# Reading a minibinder interface on an RNA pseudouridine synthase

The target is an RNA pseudouridine synthase from Spirochaetota, or possibly one domain of it. Its binding site combines strand residues, loops and a helix.

Target sequence: MKINYQLIFENDDFLVVNKMPGVLIIPDRFDPEIMTLQEMIEEKTGKPVFVVHRIDKNTSGLTVFAKNKKSHASLNKLFMEKDIQKTYLALVKGYFAHEHFEASYPLRELKSGKTIVDLKDGKEAVTSFSLLEKFRDYSLVQAEPKTGKMHQIRVHLSFMGTPILCDDLYGFKKPLLLSSLKKKNFKLQDEEEEKPLIARTALHAYKIAFHWKGKKDFSFEAPLPKDFKAVLTQLSKYNKEIF

Starting binder, a 67-residue miniprotein: MRKIISKLSEEKQKELGDKILEIIKKGLKKIKDSEDRALFISGAASVLFRLFPIHLHEKKVEELAKE

The target's helix supplies Ser158, Phe159 and Met160, with Tyr105, Ile116, Val117 and Leu119 nearby. The binder meets them mainly through helix 3. All structures and binding effects here are computed, and none is measured. Each step makes substitutions in the working design, the best binder so far.

## Step 1. E67Q

True or false: E67Q would boost predicted affinity.

Result: False; it stays level. The binder's last residue makes no lasting target contact as glutamate or glutamine, so its charge appears to matter little.

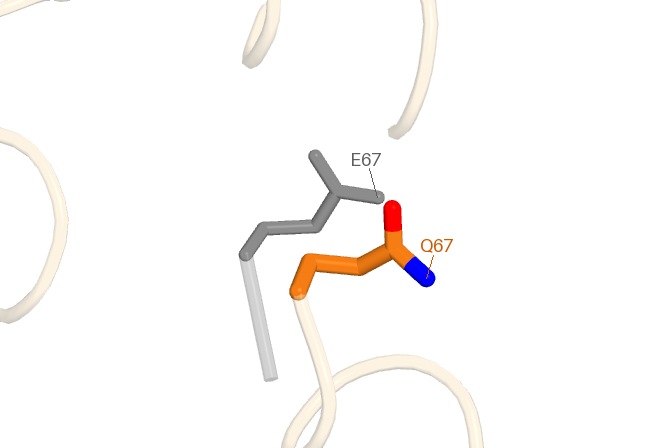
E67Q, with no target residue near enough to draw; close-ups show old side chains gray, new ones orange and target residues blue. Each close-up shows one of several predicted models, with close polar atoms joined by dashes; the text counts only contacts that most of the models share.

## Step 2. F49Y

Would F49Y strengthen the modelled grip?

Result: No, it stays roughly where it was. Either ring, on binder helix 3, rests against target Tyr105, Leu119 and Phe159. The added hydroxyl finds no new partner.

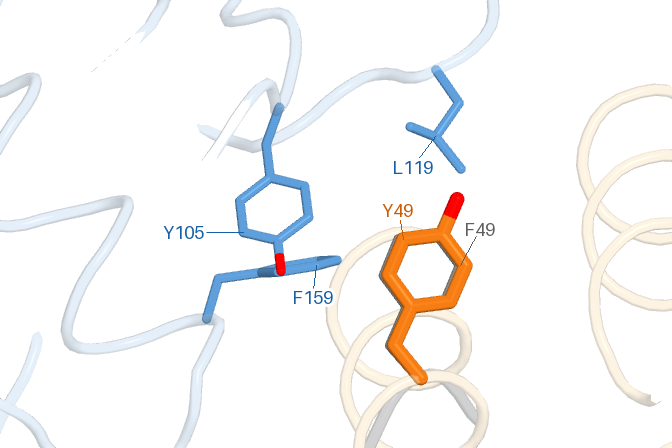
F49Y with target Tyr105, Leu119 and Phe159.

## Step 3. A45I

How does A45I compare with the working design in predicted affinity?

Result: It falls far short. Binder Ala45, on helix 3, sets its methyl group against target Phe159. With isoleucine, the complex cannot be modelled reliably, perhaps because a branched side chain crowds this close approach.

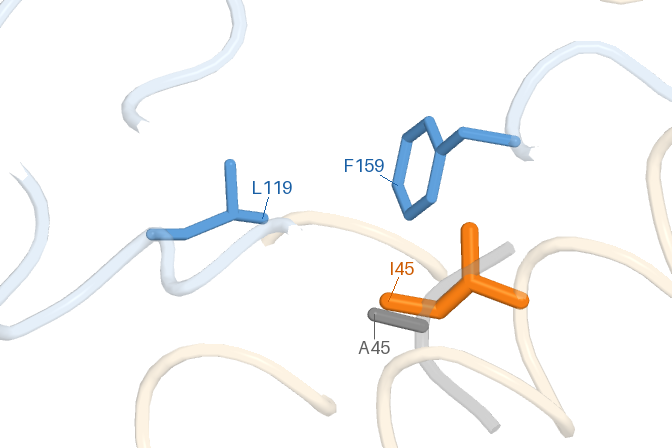
A45I with target Leu119 and Phe159.

## Step 4. L39M/A45R

True or false: L39M/A45R would raise computed affinity.

Result: False; it drops sharply, and the binder's placement becomes uncertain. Binder Leu39 only grazes target Ile116. Putting charged arginine against hydrophobic target Phe159 is the likelier problem, though neither substitution is tested alone.

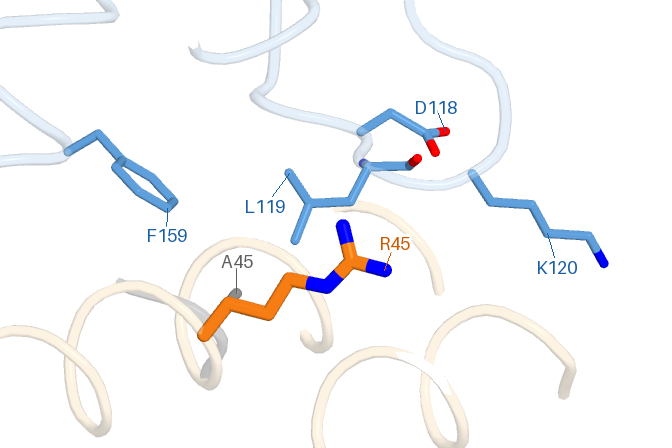
A45R, overlaid on the earlier pose, with target Asp118, Leu119, Lys120 and Phe159.

## Step 5. E35R/V61G

Would E35R/V61G tighten predicted binding?

Result: No, it weakens it greatly, leaving no dependable pose. Binder Glu35 lies against target Leu110 and Lys111 and hydrogen-bonds to the backbone of Lys111 and Ser112. Arginine reverses its charge beside a lysine, while glycine removes the helix 4 side chain touching target Leu119. Either could be responsible.

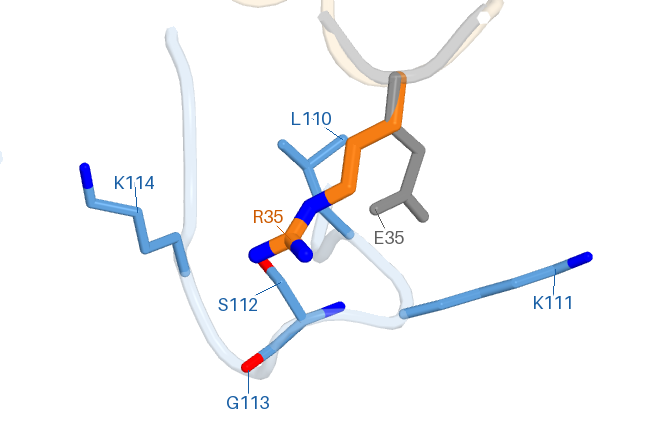
E35R, overlaid on the earlier pose, with target Leu110, Lys111, Ser112 and Lys114.

## Step 6. S42Q/A45M

How does S42Q/A45M measure up in computed affinity?

Result: It matches the working design closely. Binder Gln42 keeps serine's contact with target Ile116 and hydrogen bond to the Val117 backbone, and also reaches Phe159, which binder Met45 still touches. The pose shifts, gaining contacts with target Asp118 and Met160 but losing hydrogen bonds to the Lys111 and Phe159 backbones. Flexible, unbranched methionine may fit where isoleucine does not, though Gln42 could be helping.

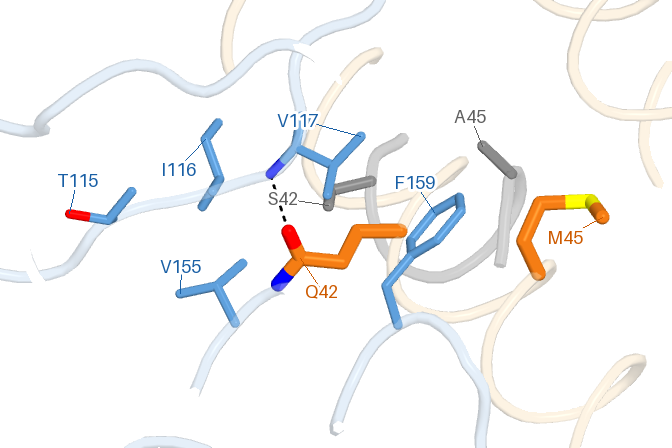
S42Q/A45M with target Ile116, Val117 and Phe159.

## Step 7. S42R/A65L

True or false: S42R/A65L would improve predicted affinity.

Result: False; it falls steeply, and no reliable pose emerges. Arginine may be too large or too charged for binder position 42, beside the target's Val117 backbone. Leucine also adds bulk where binder Ala65 skims target Lys120, so the cause is unresolved.

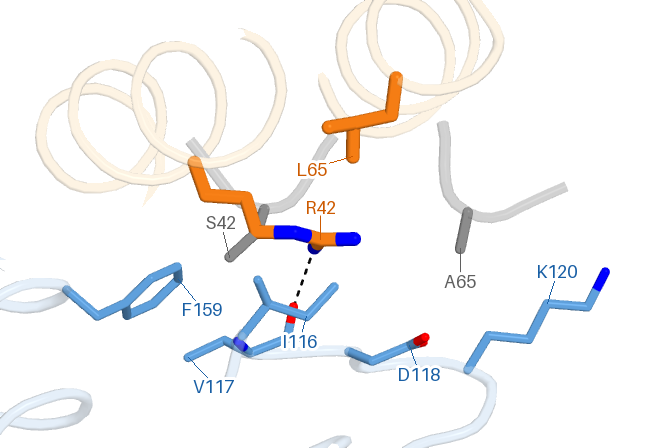
S42R/A65L with target Ile116, Val117, Lys120 and Phe159.

## Step 8. R50S/E67Q

Would R50S/E67Q strengthen the modelled grip?

Result: Yes, greatly, and this becomes the working design. Binder Arg50, on helix 3, lies against target Met160 and Gly161; serine touches only Gly161. Binder Gln67 just brushes target Lys120.

Because E67Q alone is neutral, R50S probably drives the gain, perhaps by letting the helix settle differently. In the shifted pose, binder Arg2, Ala38 and Leu39 meet target Tyr95, Asp118 and Ile116, respectively, while hydrogen bonds to the target's Lys111 and Phe159 backbones disappear.

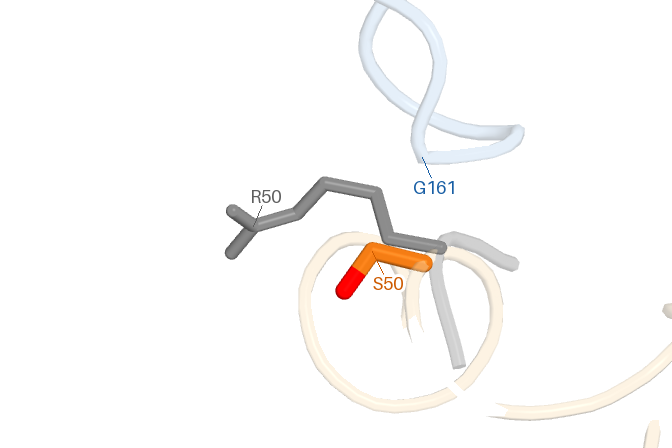
R50S, with the old binder overlaid on the new pose, beside target Gly161.

## Step 9. A38F/E62W

How does A38F/E62W compare in predicted affinity?

Result: It falls far below the working design, with no trustworthy placement. Binder Ala38 sits against target Asp118, and binder Glu62 grazes Tyr105 and Leu119. There may be no room for a large ring at one or both positions.

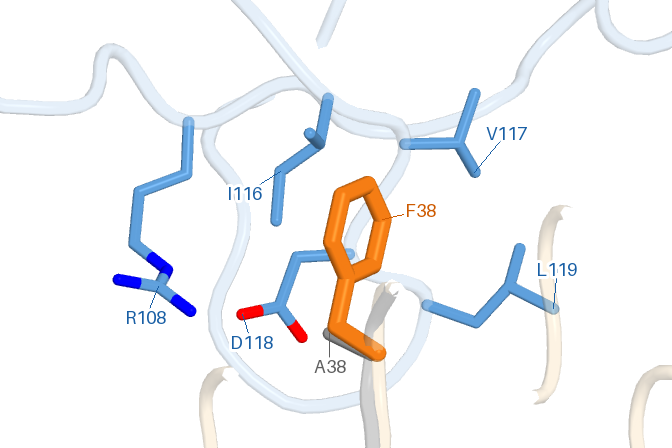
A38F, overlaid on the earlier pose, with target Arg108, Ile116 and Asp118.

## Step 10. A45L

True or false: A45L would boost computed affinity.

Result: False; it goes down a long way. Leucine still touches target Phe159, but binder Ser42 loses contact with that ring. Hydrogen bonds from binder Ser46 to the target's Ser158 backbone and from binder Glu58 to target Tyr105 also vanish. Branched bulk here seems to disturb the surrounding interface.

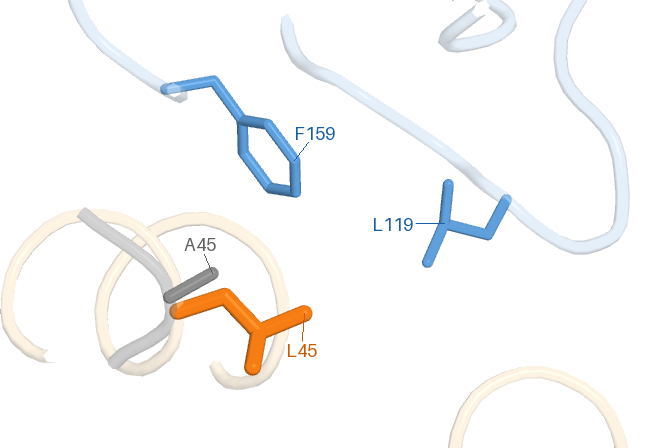
A45L with target Leu119 and Phe159.

## Step 11. K3R/S34V

Would K3R/S34V tighten predicted binding?

Result: No, it loosens it severely, and the pose becomes uncertain. Binder Lys3, on helix 1, forms a salt bridge with target Asp137 close to the like-charged Arg136. Arginine might upset that balance, while valine replaces polar binder Ser34 at the edge of target Arg108. The contacts do not explain so large a loss.

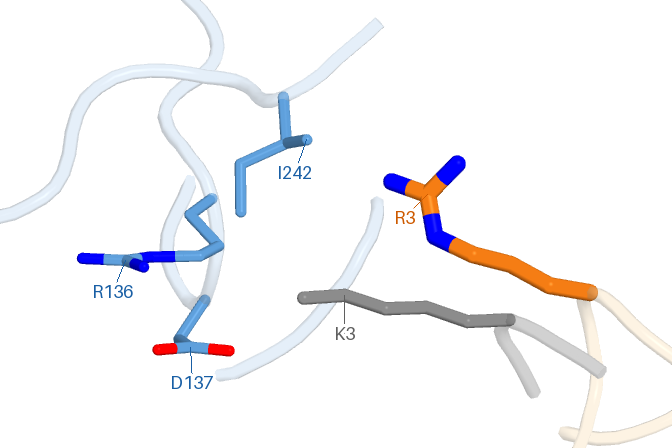
K3R with target Arg136, Asp137 and Ile242.

## Step 12. I54Q

Where does I54Q stand in modelled affinity?

Result: Far behind the working design. Binder Ile54, on helix 4, nestles among target His98, Phe101 and Met160. Glutamine retains only a glancing touch on Phe101, and binder contacts with target Tyr95, Tyr105 and Phe159 are lost elsewhere. This patch appears to need a hydrophobic partner.

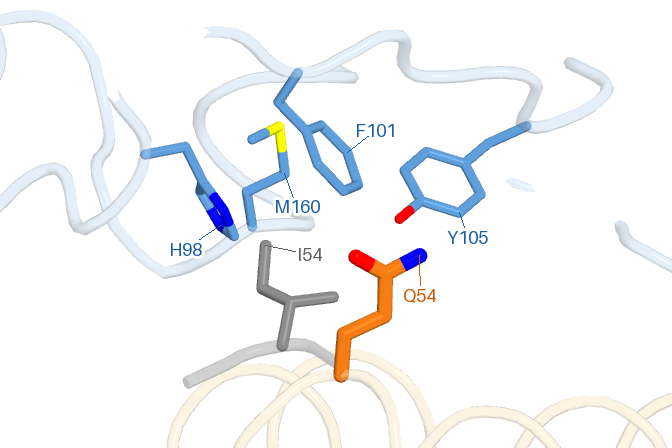
I54Q with target His98, Phe101, Tyr105 and Met160.

## Step 13. I41L

True or false: I41L would raise predicted affinity.

Result: True; it goes up, and the substitution is kept. Binder Ile41, on helix 3, hardly reaches target Phe159, and leucine makes no persistent target contact, but binder Glu35 gains a salt bridge with target Arg108. The benefit seems indirect, perhaps reflecting leucine's greater preference for helices.

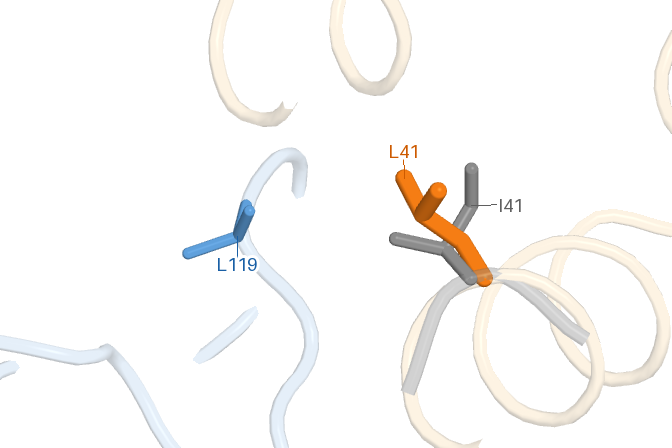
I41L with target Leu119.

## Step 14. M1L/A65G

Would M1L/A65G strengthen the computed grip?

Result: Yes, it does, and both substitutions carry forward. Binder position 1 stays clear of the target. Binder Ala65 by now rests on target Leu119, whereas glycine only skims Leu119 and Lys120. Binder Ser42 regains its hydrogen bond to the target's Val117 backbone, and binder Ser46 loses contact with Phe159. Trimming helix 4 may ease the fit, but neither substitution is isolated.

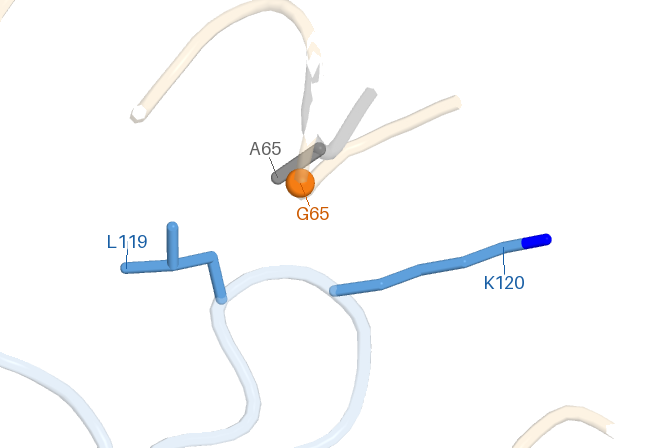
A65G with target Leu119 and Lys120.

## Step 15. F49P/E58K

How does F49P/E58K compare in predicted affinity?

Result: It falls far short, and the binder cannot be placed with confidence. Proline removes the binder ring lying against target Phe159 and Met160 and probably distorts helix 3. Lysine replaces binder Glu58, which touches and hydrogen-bonds to target Tyr105. Either loss could be costly.

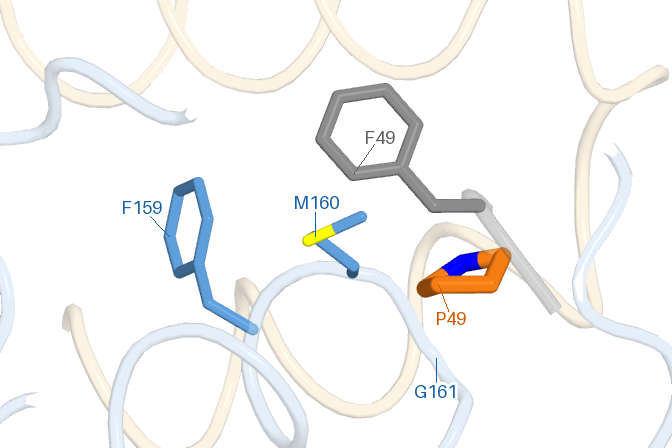
F49P with target Phe159, Met160 and Gly161.

## Step 16. R2S/S50R

True or false: R2S/S50R would improve predicted affinity.

Result: False; it drops sharply. Binder position 2 loses target Tyr95, while Arg50 again reaches target Met160. The pose shifts: binder Ala38 leaves target Asp118, binder Phe49 leaves Met160, and binder Ser46 trades the target's Ser158 backbone for that of Phe159. This partly reverses step 8, consistent with a preference for serine at 50, although R2S may contribute.

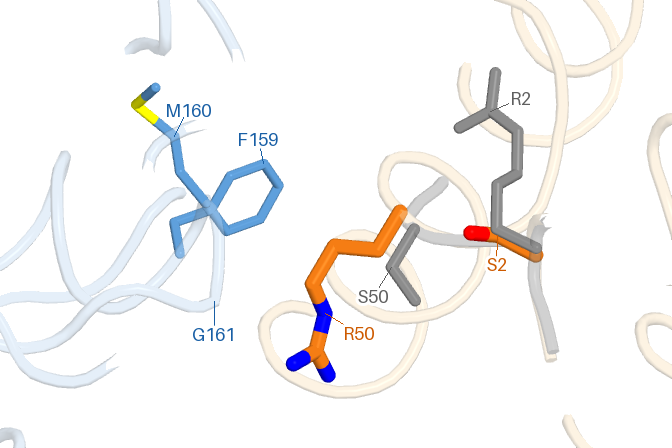
R2S/S50R, with the old binder overlaid on the new pose, beside target Phe159, Met160 and Gly161.

## The final design

The best design comes from step 14 and carries M1L/I41L/R50S/A65G/E67Q. Its modelled interface is confident, and it is predicted to bind far better than the starting binder.

Final sequence: LRKIISKLSEEKQKELGDKILEIIKKGLKKIKDSEDRALFLSGAASVLFSLFPIHLHEKKVEELGKQ

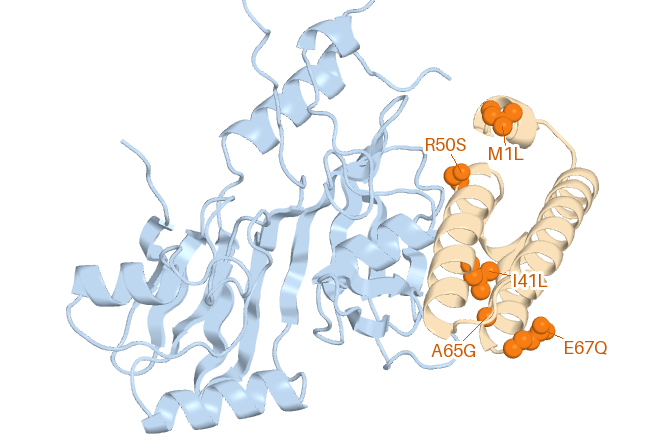
The final complex, with the target pale blue, the binder pale orange and side chains that differ from the start as orange spheres.

## What this target wants

The predictions favor a binder whose helix 3 lies close to target Phe159, with alanine at 45, an aromatic ring at 49 and serine in place of arginine at 50, beside target Gly161. Binder Ser42 and Ser46 hydrogen-bond to the target backbone at Val117 and Ser158. On helix 4, position 54 favors a hydrophobic side chain against target His98, Phe101 and Met160, while binder Glu58 pairs with target Tyr105. Binder Arg2, Glu35 and Ala38 complete the interface, meeting target Tyr95, Arg108 with Leu110, and Asp118, respectively. At the margins, the predictions favor Leu41 and, as a pair, Leu1 and Gly65.

The clearest things to avoid are branched bulk at binder position 45 and a polar side chain at 54. Arginine at 35, 42 or 45, large rings at 38 or 62, proline at 49 and lysine at 58 are also suspect, though each is tested only alongside another substitution.